# Mutating a minibinder against B1L550

The target is the protein with UniProt accession B1L550, and the binder is an 89-residue minibinder.

Target sequence, which may be one domain of the full protein: MRLPEELLERARDIHSEAPSHRIKLDRVGSFGLKVPVEFKGFLLLAEADVWVSLPEGRRGVDLSRQVEAIYELSNPPKDPFSLCREAAISLLEKLNYADSSGVSIRFDAPLQDGESLKYYGVEISSIASDEIINKIRVEILGMTACPCTAELIRAYKSSEIAATHTQRSLGILEVSTKAEHPDPDKLASIIERAMSSPLRTYTKRPDEGGLVIRSLSNARLAEDVVREMIHLFLEEFGHLPEDTHILAAVRSMESVHMHDIYAERSFSLDEIRKEISSH

Starting binder sequence: SEFTVEAEINGVRIRIVVTVNGREIRIVVTIEKDGRRIRWYYRIVDPEKLANYLEQIERIIKLFGVDPEEVKRLIEEVRRMIEEILERL

Predicted starting complex, target first:
């Protein structure tokens, strides 16, 4: 049933009123929206959040306009990076009372793994105000091997036999930049190369031995995995703007402990270059 | 090489600054409407991405409710100028 136009004209516009408490809000939006995206030839179902800032003098946000903005742009499906930027700008234009808008899009990115696929986690966002800040977080599992145990066994046996424990580790790269979102496959590759060995969807018995041997040959402390991720990141993405911010982290699910090991470093490109050049 | 294209369409001011340095193209877009300014950029090393990003810029400007034919002409002018510079390289 459609309401008469006269009734709609008489109704108060609740959203444009001043609130009882004049307090600005940083994020008001619709979270957990399902949107289709096209990524590297795959059609994926992603999860999106959309929001705007709300000034102290405005009571509410027109939430239907927020949802409409991203759904209009998501049909037909397009790459998630274009969708993210376009939707953030559209929100700011449609909701002109807001000082800023934001869109985040989460999906599992497919990656070819022999004859099968594996997946890694991607979350992108675009925050629009007088500038656009683009953020991407990539998480991918790999294998790590403990160098402390390897050295203890070597020293005890005085032998050529190398042994240590191996474990699954989650590598994390997060990048915030005014430039375009970095390619998530390149970020995932940096994380995997920093670890002792990549993790496979499945392996045949001869290949399993190769993964273990590679892990033992590249045994690294979690701290050194993070350092290697930073080194590789700078080689690939050192051209990004100076104020680009990065977080590099590893969570190792240690096979001999009940607790995870965690290492992390946050930095800007300007900051890390000064740190390296001082040595 | 560097050039700037500016236009005002239906009260929306658009500025596009393009820098071509060897194989790299940098495009900075500024849109201003009703006192609000939004600026972003692209760094392009793959020629196939150039067409896609110009189409995105066109789509974004159209979000501001401006004459789509004037936006199309603006983007075609930018594309033509970039192609002319690339031909000389």
């Amino acid at each position: 049933m459609r309401l008469p136009e006269e009734l709609l004209e008489r109704a108060r516009d609740i959203h444009s009123e001043a609130p009882s408490h004049r307090i600005k809000l940083d994020r008001v939006g619709s979270f957990g929206l399902k949107v289709p995206v096209e990524f590297k030839g795959f059609l994926l179902l992603a999860e999106a959040d959309v929001w705007v800032s709300l000034p102290e003098g405005r009571r509410g946000v027109d939430l239907s306009r927020q949802v409409e903005a991203i759904y209009e742009l998501s049909n037909p499906p397009k790459d998630p990076f274009s969708l993210c930027r376009e939707a953030a700008i559209s929100l700011l234009e449609k909701l002109n009372y807001a000082d800023s808008s934001g869109v985040s899009i989460r999906f599992d990115a497919p990656l070819q793994d022999g004859e099968s696929l594996k997946y890694y986690g991607v979350e992108i966002s675009s925050i629009a105000s007088d500038e656009i800040i683009n953020k991407i977080r990539v998480e991918i599992l790999g294998m790590t091997a403990c160098p402390c145990t390897a050295e203890l066994i070597r020293a005890y046996k005085s032998s050529e036999i190398a042994a240590t424990h191996t474990q699954r580790s989650l590598g994390i790269l997060e990048v915030s930049t005014k430039a375009e979102h970095p390619d998530p496959d390149k970020l995932a590759s940096i994380i995997e190369r920093a670890m002792s060995s990549p993790l496979r969807t499945y392996t045949k018995r001869p290949d399993e031995g190769g993964l273990v041997i590679r892990s033992l040959s590249n045994a690294r402390l979690a701290e050194d995995v993070v350092r290697e991720m930073i080194h590789l990141f700078l080689e690939e993405f050192g051209h990004l703007p100076e104020d680009t911010h990065i977080l590099a982290a590893v969570r190792s699910m240690e096979s001999v402990h009940m607790h995870d090991i965690y290492a992390e470093r946050s930095f800007s490109l300007d900051e890390i270059r000064k740190e390296i050049s001082s040595h | 090489s560097e050039f700037t294209v500016e236009a005002e369409i239906n009260g929306v001011r658009i500025r596009i600054v393009v820098t071509v340095n060897g194989r790299e193209i940098r495009i900075v877009v500024t849109i201003e409407k009703d006192g609000r300014r939004i600026r972003w950029y692209y760094r392009i090393v793959d020629p196939e991405k150039l067409a896609n990003y110009l189409e995105q810029i066109e789509r974004i400007i159209k979000l501001f409710g401006v004459d789509p034919e004037e936006v199309k002409r603006l983007i075609e002018e930018v594309r033509r100028m970039i192609e002319e510079i690339l031909e000389r390289l």

The site has three neighbouring parts. A target helix presents R85, E86, I89, S90, L92 and E93, a mix of charged, polar and greasy side chains. Beside it, D130 and I132 lie where a loop runs into a strand. Further along, loops supply K178, A179, E180, H239 and P241. The binder lays its fourth strand across these parts and rests its first helix against the target helix.

All structures and outcomes here are computed rather than measured, with each mutation's effect inferred from how a structure prediction rates the interface. Each variant is made from, and compared with, the best design so far, called the incumbent.

Variant 1. Two mutations go into the binder's first helix: Q to M at position 56 and L to R at position 63. Q56 hydrogen bonds to the target's R85 and lies against E86, while L63 rests on the target's S90. Predicted binding is greatly reduced, and the starting design stays the incumbent. The binder no longer has a reliable placement, so its new contacts cannot be read. Methionine gives up a polar amide and arginine puts a charge where a hydrophobic side chain sat, and either could be responsible.

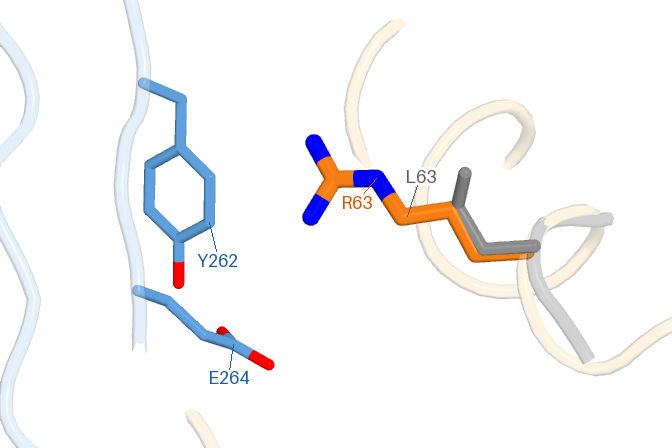
L to R at position 63 near target Y262 and E264, with the incumbent overlaid on the variant, the old side chain gray, the new one orange and target residues blue. Only one of the repeated predictions is pictured each time, with dashes for its possible hydrogen bonds; only those that persist from model to model count as bonds in the text.

Variant 2. This variant pairs W to F at position 40, on the fourth strand, with Q to E at position 56. W40 touches the target's R85, I89 and I132, and Q56 has its hydrogen bond to that same R85. Predicted binding is improved, and both mutations carry forward. The smaller F40 keeps I89 and I132 but leaves R85, which now forms a salt bridge with the binder's E56. E56 also hydrogen bonds to the target's S82. These gains plausibly outweigh its closeness to the target's negative E86, although the two mutations cannot be credited separately.

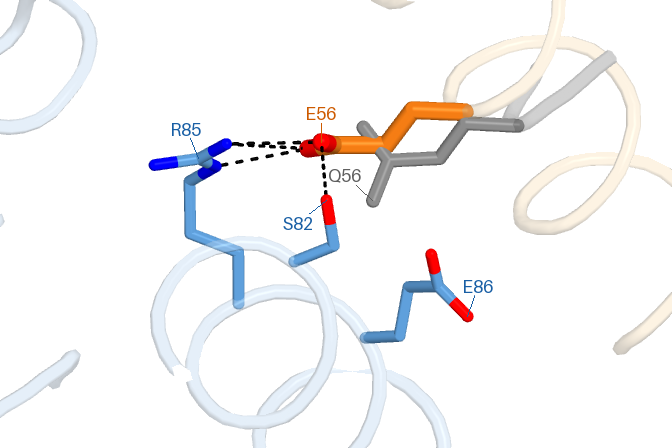
Q to E at position 56, with target S82, R85 and E86.

Variant 3. The mutation is Y to K at position 42, a fourth-strand residue that leans on the target's E180. The result is a large reduction in predicted binding, so the tyrosine stays. No dependable arrangement of the complex emerges. A lysine near a glutamate looks attractive on paper, but the broad ring may provide packing, or support for the strand, that a flexible charged chain cannot.

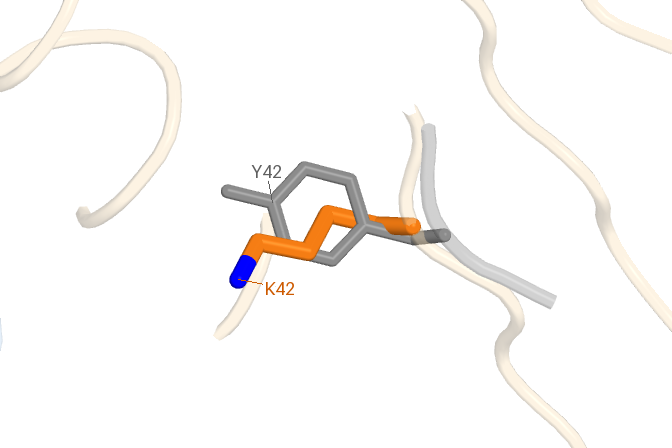
Y to K at position 42, with the incumbent overlaid on the variant.

Variant 4. On the same strand comes R to A at position 39. R39 meets the target's D130 through a hydrogen bond between their backbones. Predicted binding is sharply reduced, and the incumbent stands. The prediction cannot place the binder with confidence. Alanine can make the same backbone bond, so that contact does not explain the loss. Arginine's charge may suit the target's acidic D130 and E131, or alanine's weaker preference for strands may loosen the pairing.

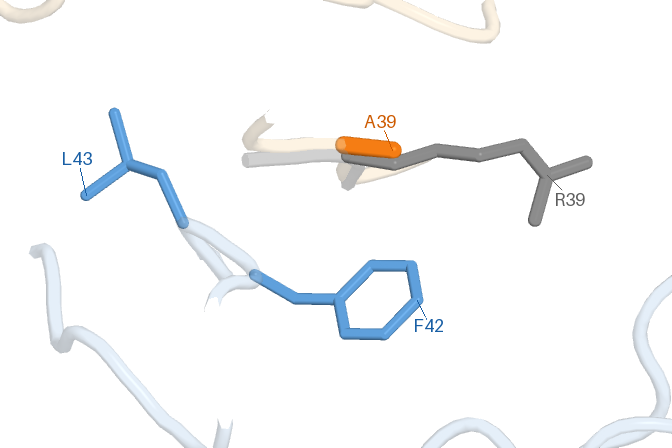
R to A at position 39, with the two binders superimposed and target F42 and L43 drawn.

Variant 5. Y to F at position 41 removes a hydroxyl from a fourth-strand ring that sits against the target's K178, A179 and P241. Predicted binding is reduced, and the mutation is dropped. F41 touches the same three residues, but elsewhere the binder's Y42, V45 and I60 lose contact with the target's E180, H239 and E86, respectively. The cost may come from a small shift in how the whole binder sits.

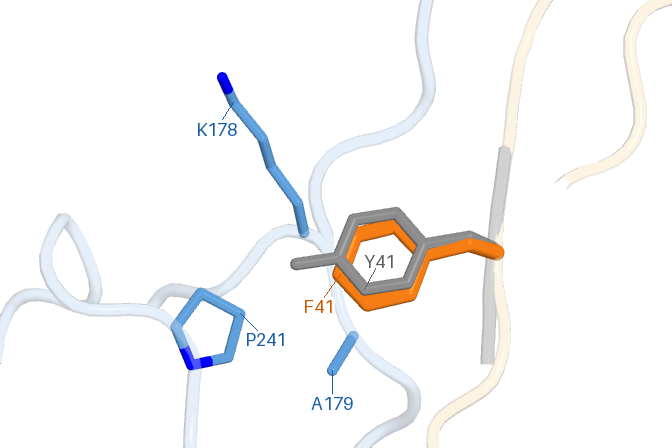
Y to F at position 41, with target K178, A179 and P241.

Variant 6. F to W at position 40 comes together with L to N at position 63. F40 lies against the target's I89 and I132, and L63 against its S90. Predicted binding is reduced by a wide margin, and neither mutation is kept. The binder docks differently, with W40 on the target's K178 and N63 hydrogen bonded to its E242. Tryptophan fits the original arrangement in the starting design, which casts suspicion on losing the leucine, but this variant does not isolate it.

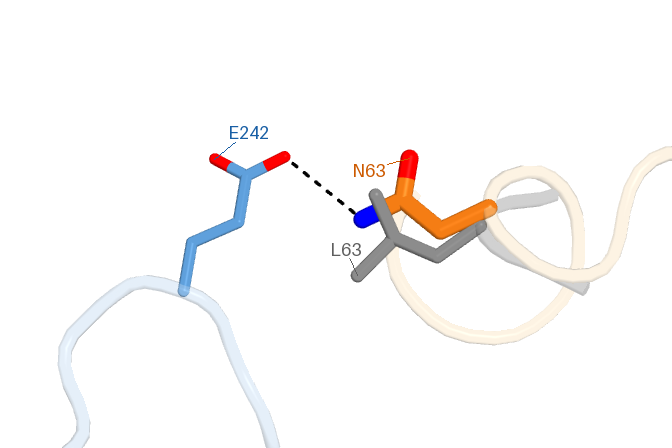
L to N at position 63, with target E242.

Variant 7. On the binder's third strand, K to Q at position 33 replaces a lysine that forms a salt bridge with the target's E93. This leaves predicted binding much reduced, so K33 remains. The modelled placement is too uncertain to interpret. Glutamine can hydrogen bond but has no charge, which suggests that the attraction to E93 helps hold the binder in position.

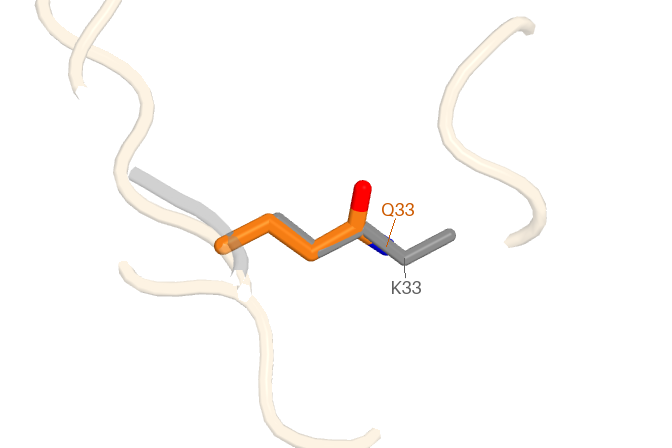
K to Q at position 33, with the incumbent superimposed on the variant.

Variant 8. Next is Y to M at position 41, where the tyrosine contacts the target's K178, A179 and P241. Predicted binding is improved, making this the incumbent. M41 keeps K178 and A179 and lets go of P241, so added contacts do not account for the gain. A slim, flexible hydrophobic chain may settle against these loops more easily than either aromatic ring.

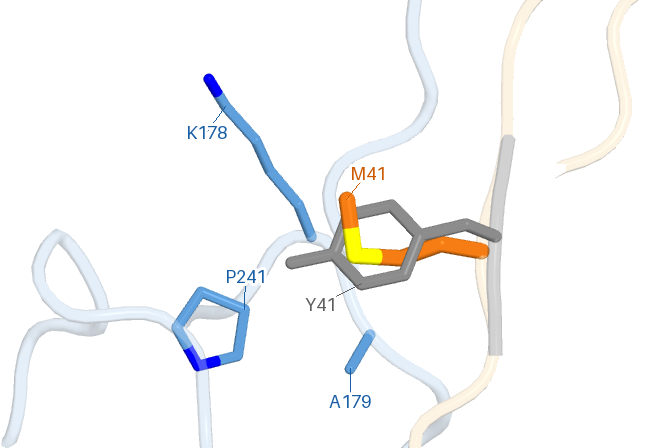
Y to M at position 41, with target K178, A179 and P241.

Variant 9. Further along the fourth strand is R to L at position 43. R43 touches the target's A179 and P241, hydrogen bonds to the backbone of H239, and uses its own backbone to bond to E180. Predicted binding is essentially unchanged, and the incumbent keeps its arginine. L43 retains the E180 bond and nestles among the target's A179, H239, L240 and P241. The binder's M41 gains P241, but its I38 loses the target's L92 and its K49 loses a salt bridge to D183. The gains and losses appear to cancel.

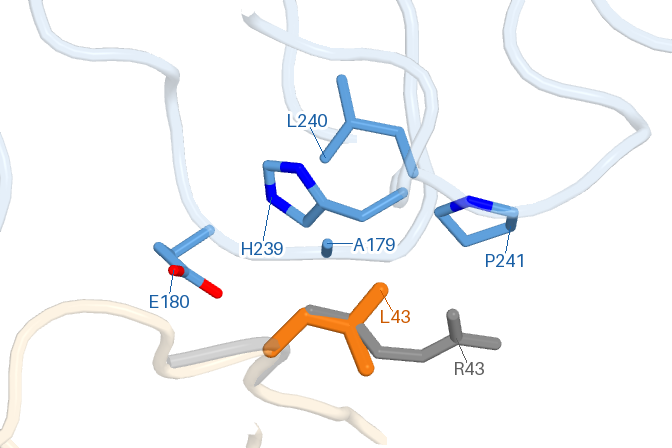
R to L at position 43, with target A179, E180, H239, L240 and P241.

Variant 10. In the first helix, Y to K at position 53 replaces another tyrosine that rests on the target's E180. Predicted binding is strongly reduced, and Y53 is retained. K53 still reaches E180, but it also brings a positive charge near the target's R85. Contacts shuffle elsewhere, with the binder's F40 leaving I89 and its M41 leaving K178. Repulsion from R85 and the loss of the ring are both likely contributors.

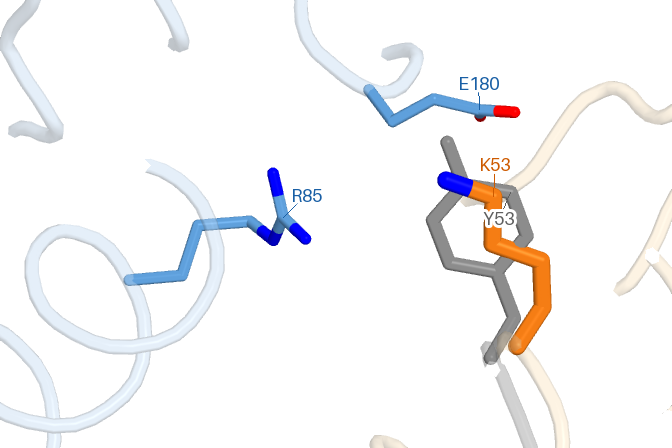
Y to K at position 53, with target R85 and E180.

Variant 11. This mutation is R to V at position 43, replacing the arginine that lies on the target's A179 and P241 and hydrogen bonds to H239 and E180. With predicted binding improved, V43 joins the incumbent. It keeps the backbone bond to E180 and sits against A179 and H239. The binder's M41 trades A179 for P241, and its K49 loses the salt bridge to D183. Valine branches close to the backbone and favors strands, which may explain why it helps where leucine makes no difference.

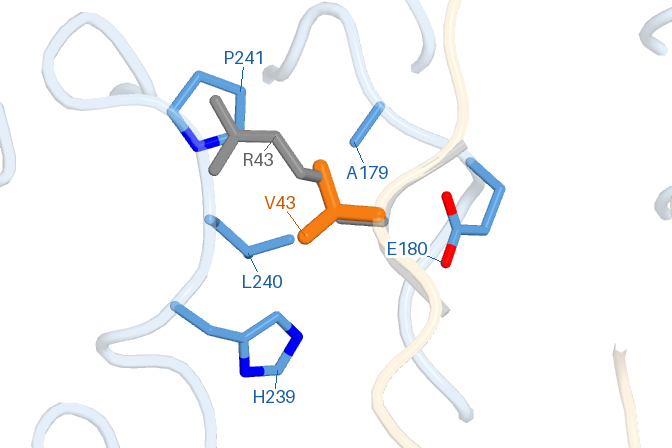
R to V at position 43, with target A179, E180, H239, L240 and P241.

Variant 12. With V43 in place, M to Y at position 41 swaps out a methionine that now touches the target's K178 and P241. Predicted binding is reduced, so M41 stays. The tyrosine keeps both partners and adds A179, and the salt bridge from binder K49 to target D183 returns. The contacts alone do not explain the outcome, but it agrees with variant 8 in suggesting that a pliable chain fits better than a ring.

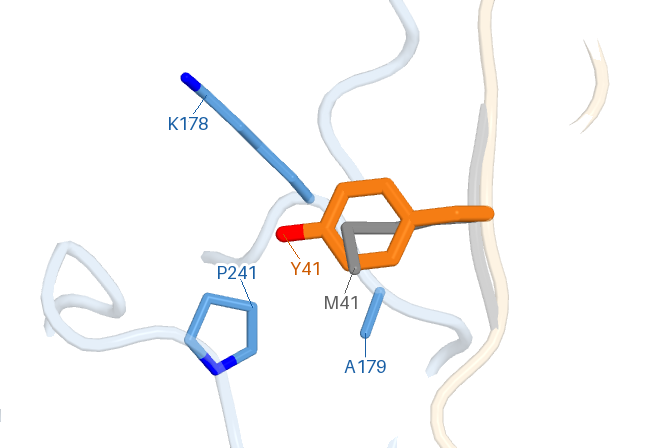
M to Y at position 41, with target K178, A179 and P241.

Variant 13. Near the start of the fourth strand is R to Y at position 36. R36 lies along the target's L92 and hydrogen bonds to the backbones of L92, N96 and A98. Predicted binding is greatly reduced, and the incumbent holds. Y36 preserves the L92 contacts but loses the bonds to N96 and A98. Arginine can donate to several backbone carbonyls where the target helix ends, a job that a lone hydroxyl probably cannot cover.

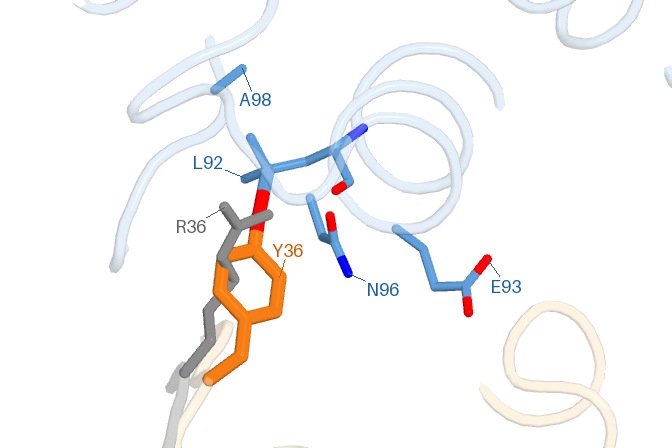
R to Y at position 36, with target L92, E93, N96 and A98.

Variant 14. R to Y at position 37, on the fourth strand, is combined with E to Q at position 56. R37 only grazes the target's S129 and D130, while E56 bonds to its S82 and forms the salt bridge with R85. Predicted binding is heavily reduced, and both mutations are discarded. The binder has no trustworthy position on the target. Losing the salt bridge may contribute, but the starting design docks with Q56, so position 37 could matter more than its light contact suggests.

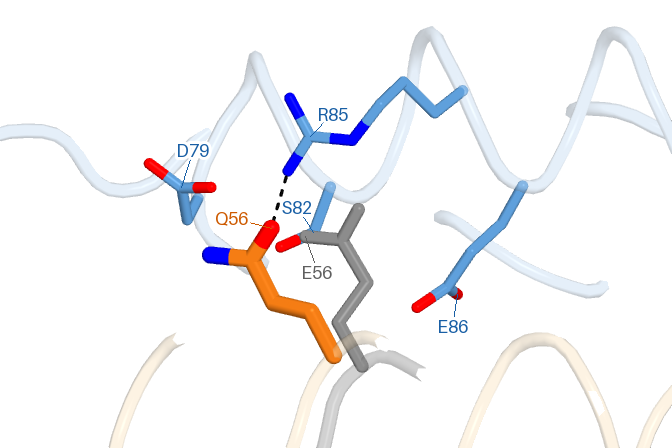
E to Q at position 56, with target D79, S82, R85 and E86.

The best design overall is variant 11, whose predicted binding is greatly improved over the start and whose interface is modelled with confidence. It carries W to F at position 40, Y to M at position 41, R to V at position 43 and Q to E at position 56.

Final binder sequence: SEFTVEAEINGVRIRIVVTVNGREIRIVVTIEKDGRRIRFMYVIVDPEKLANYLEEIERIIKLFGVDPEEVKRLIEEVRRMIEEILERL

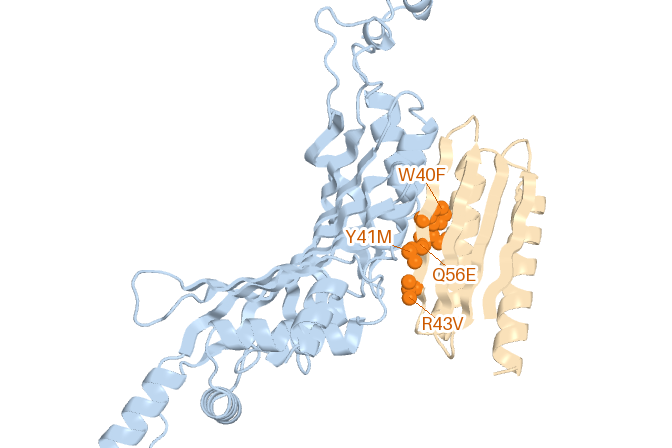
The final complex, with the target pale blue, the binder pale orange and the side chains that differ from the start as orange spheres.

The predictions favor a binder whose fourth strand pairs with the target backbone at D130 and I132 and carries modestly sized hydrophobic side chains. Binder I38 and F40 cover the target's I89, L92 and I132, while a flexible M41 and a compact V43 meet the loops around K178 and H239. On the binder's helix, I60, L63 and F64 lie against the target helix.

Around this core, the predictions favor well-matched polar groups: K33 for the target's E93, R36 for the backbone at the helix end, and E56, introduced together with F40, for the target's R85 and S82. They also favor keeping R39 and the tyrosines at positions 42 and 53. The changes to avoid are lysine in place of either tyrosine, an aromatic ring at position 36 or 41, and loss of the charge at position 33. Polar replacements for L63 and tyrosine at position 37 look risky too, though each appears only alongside another mutation.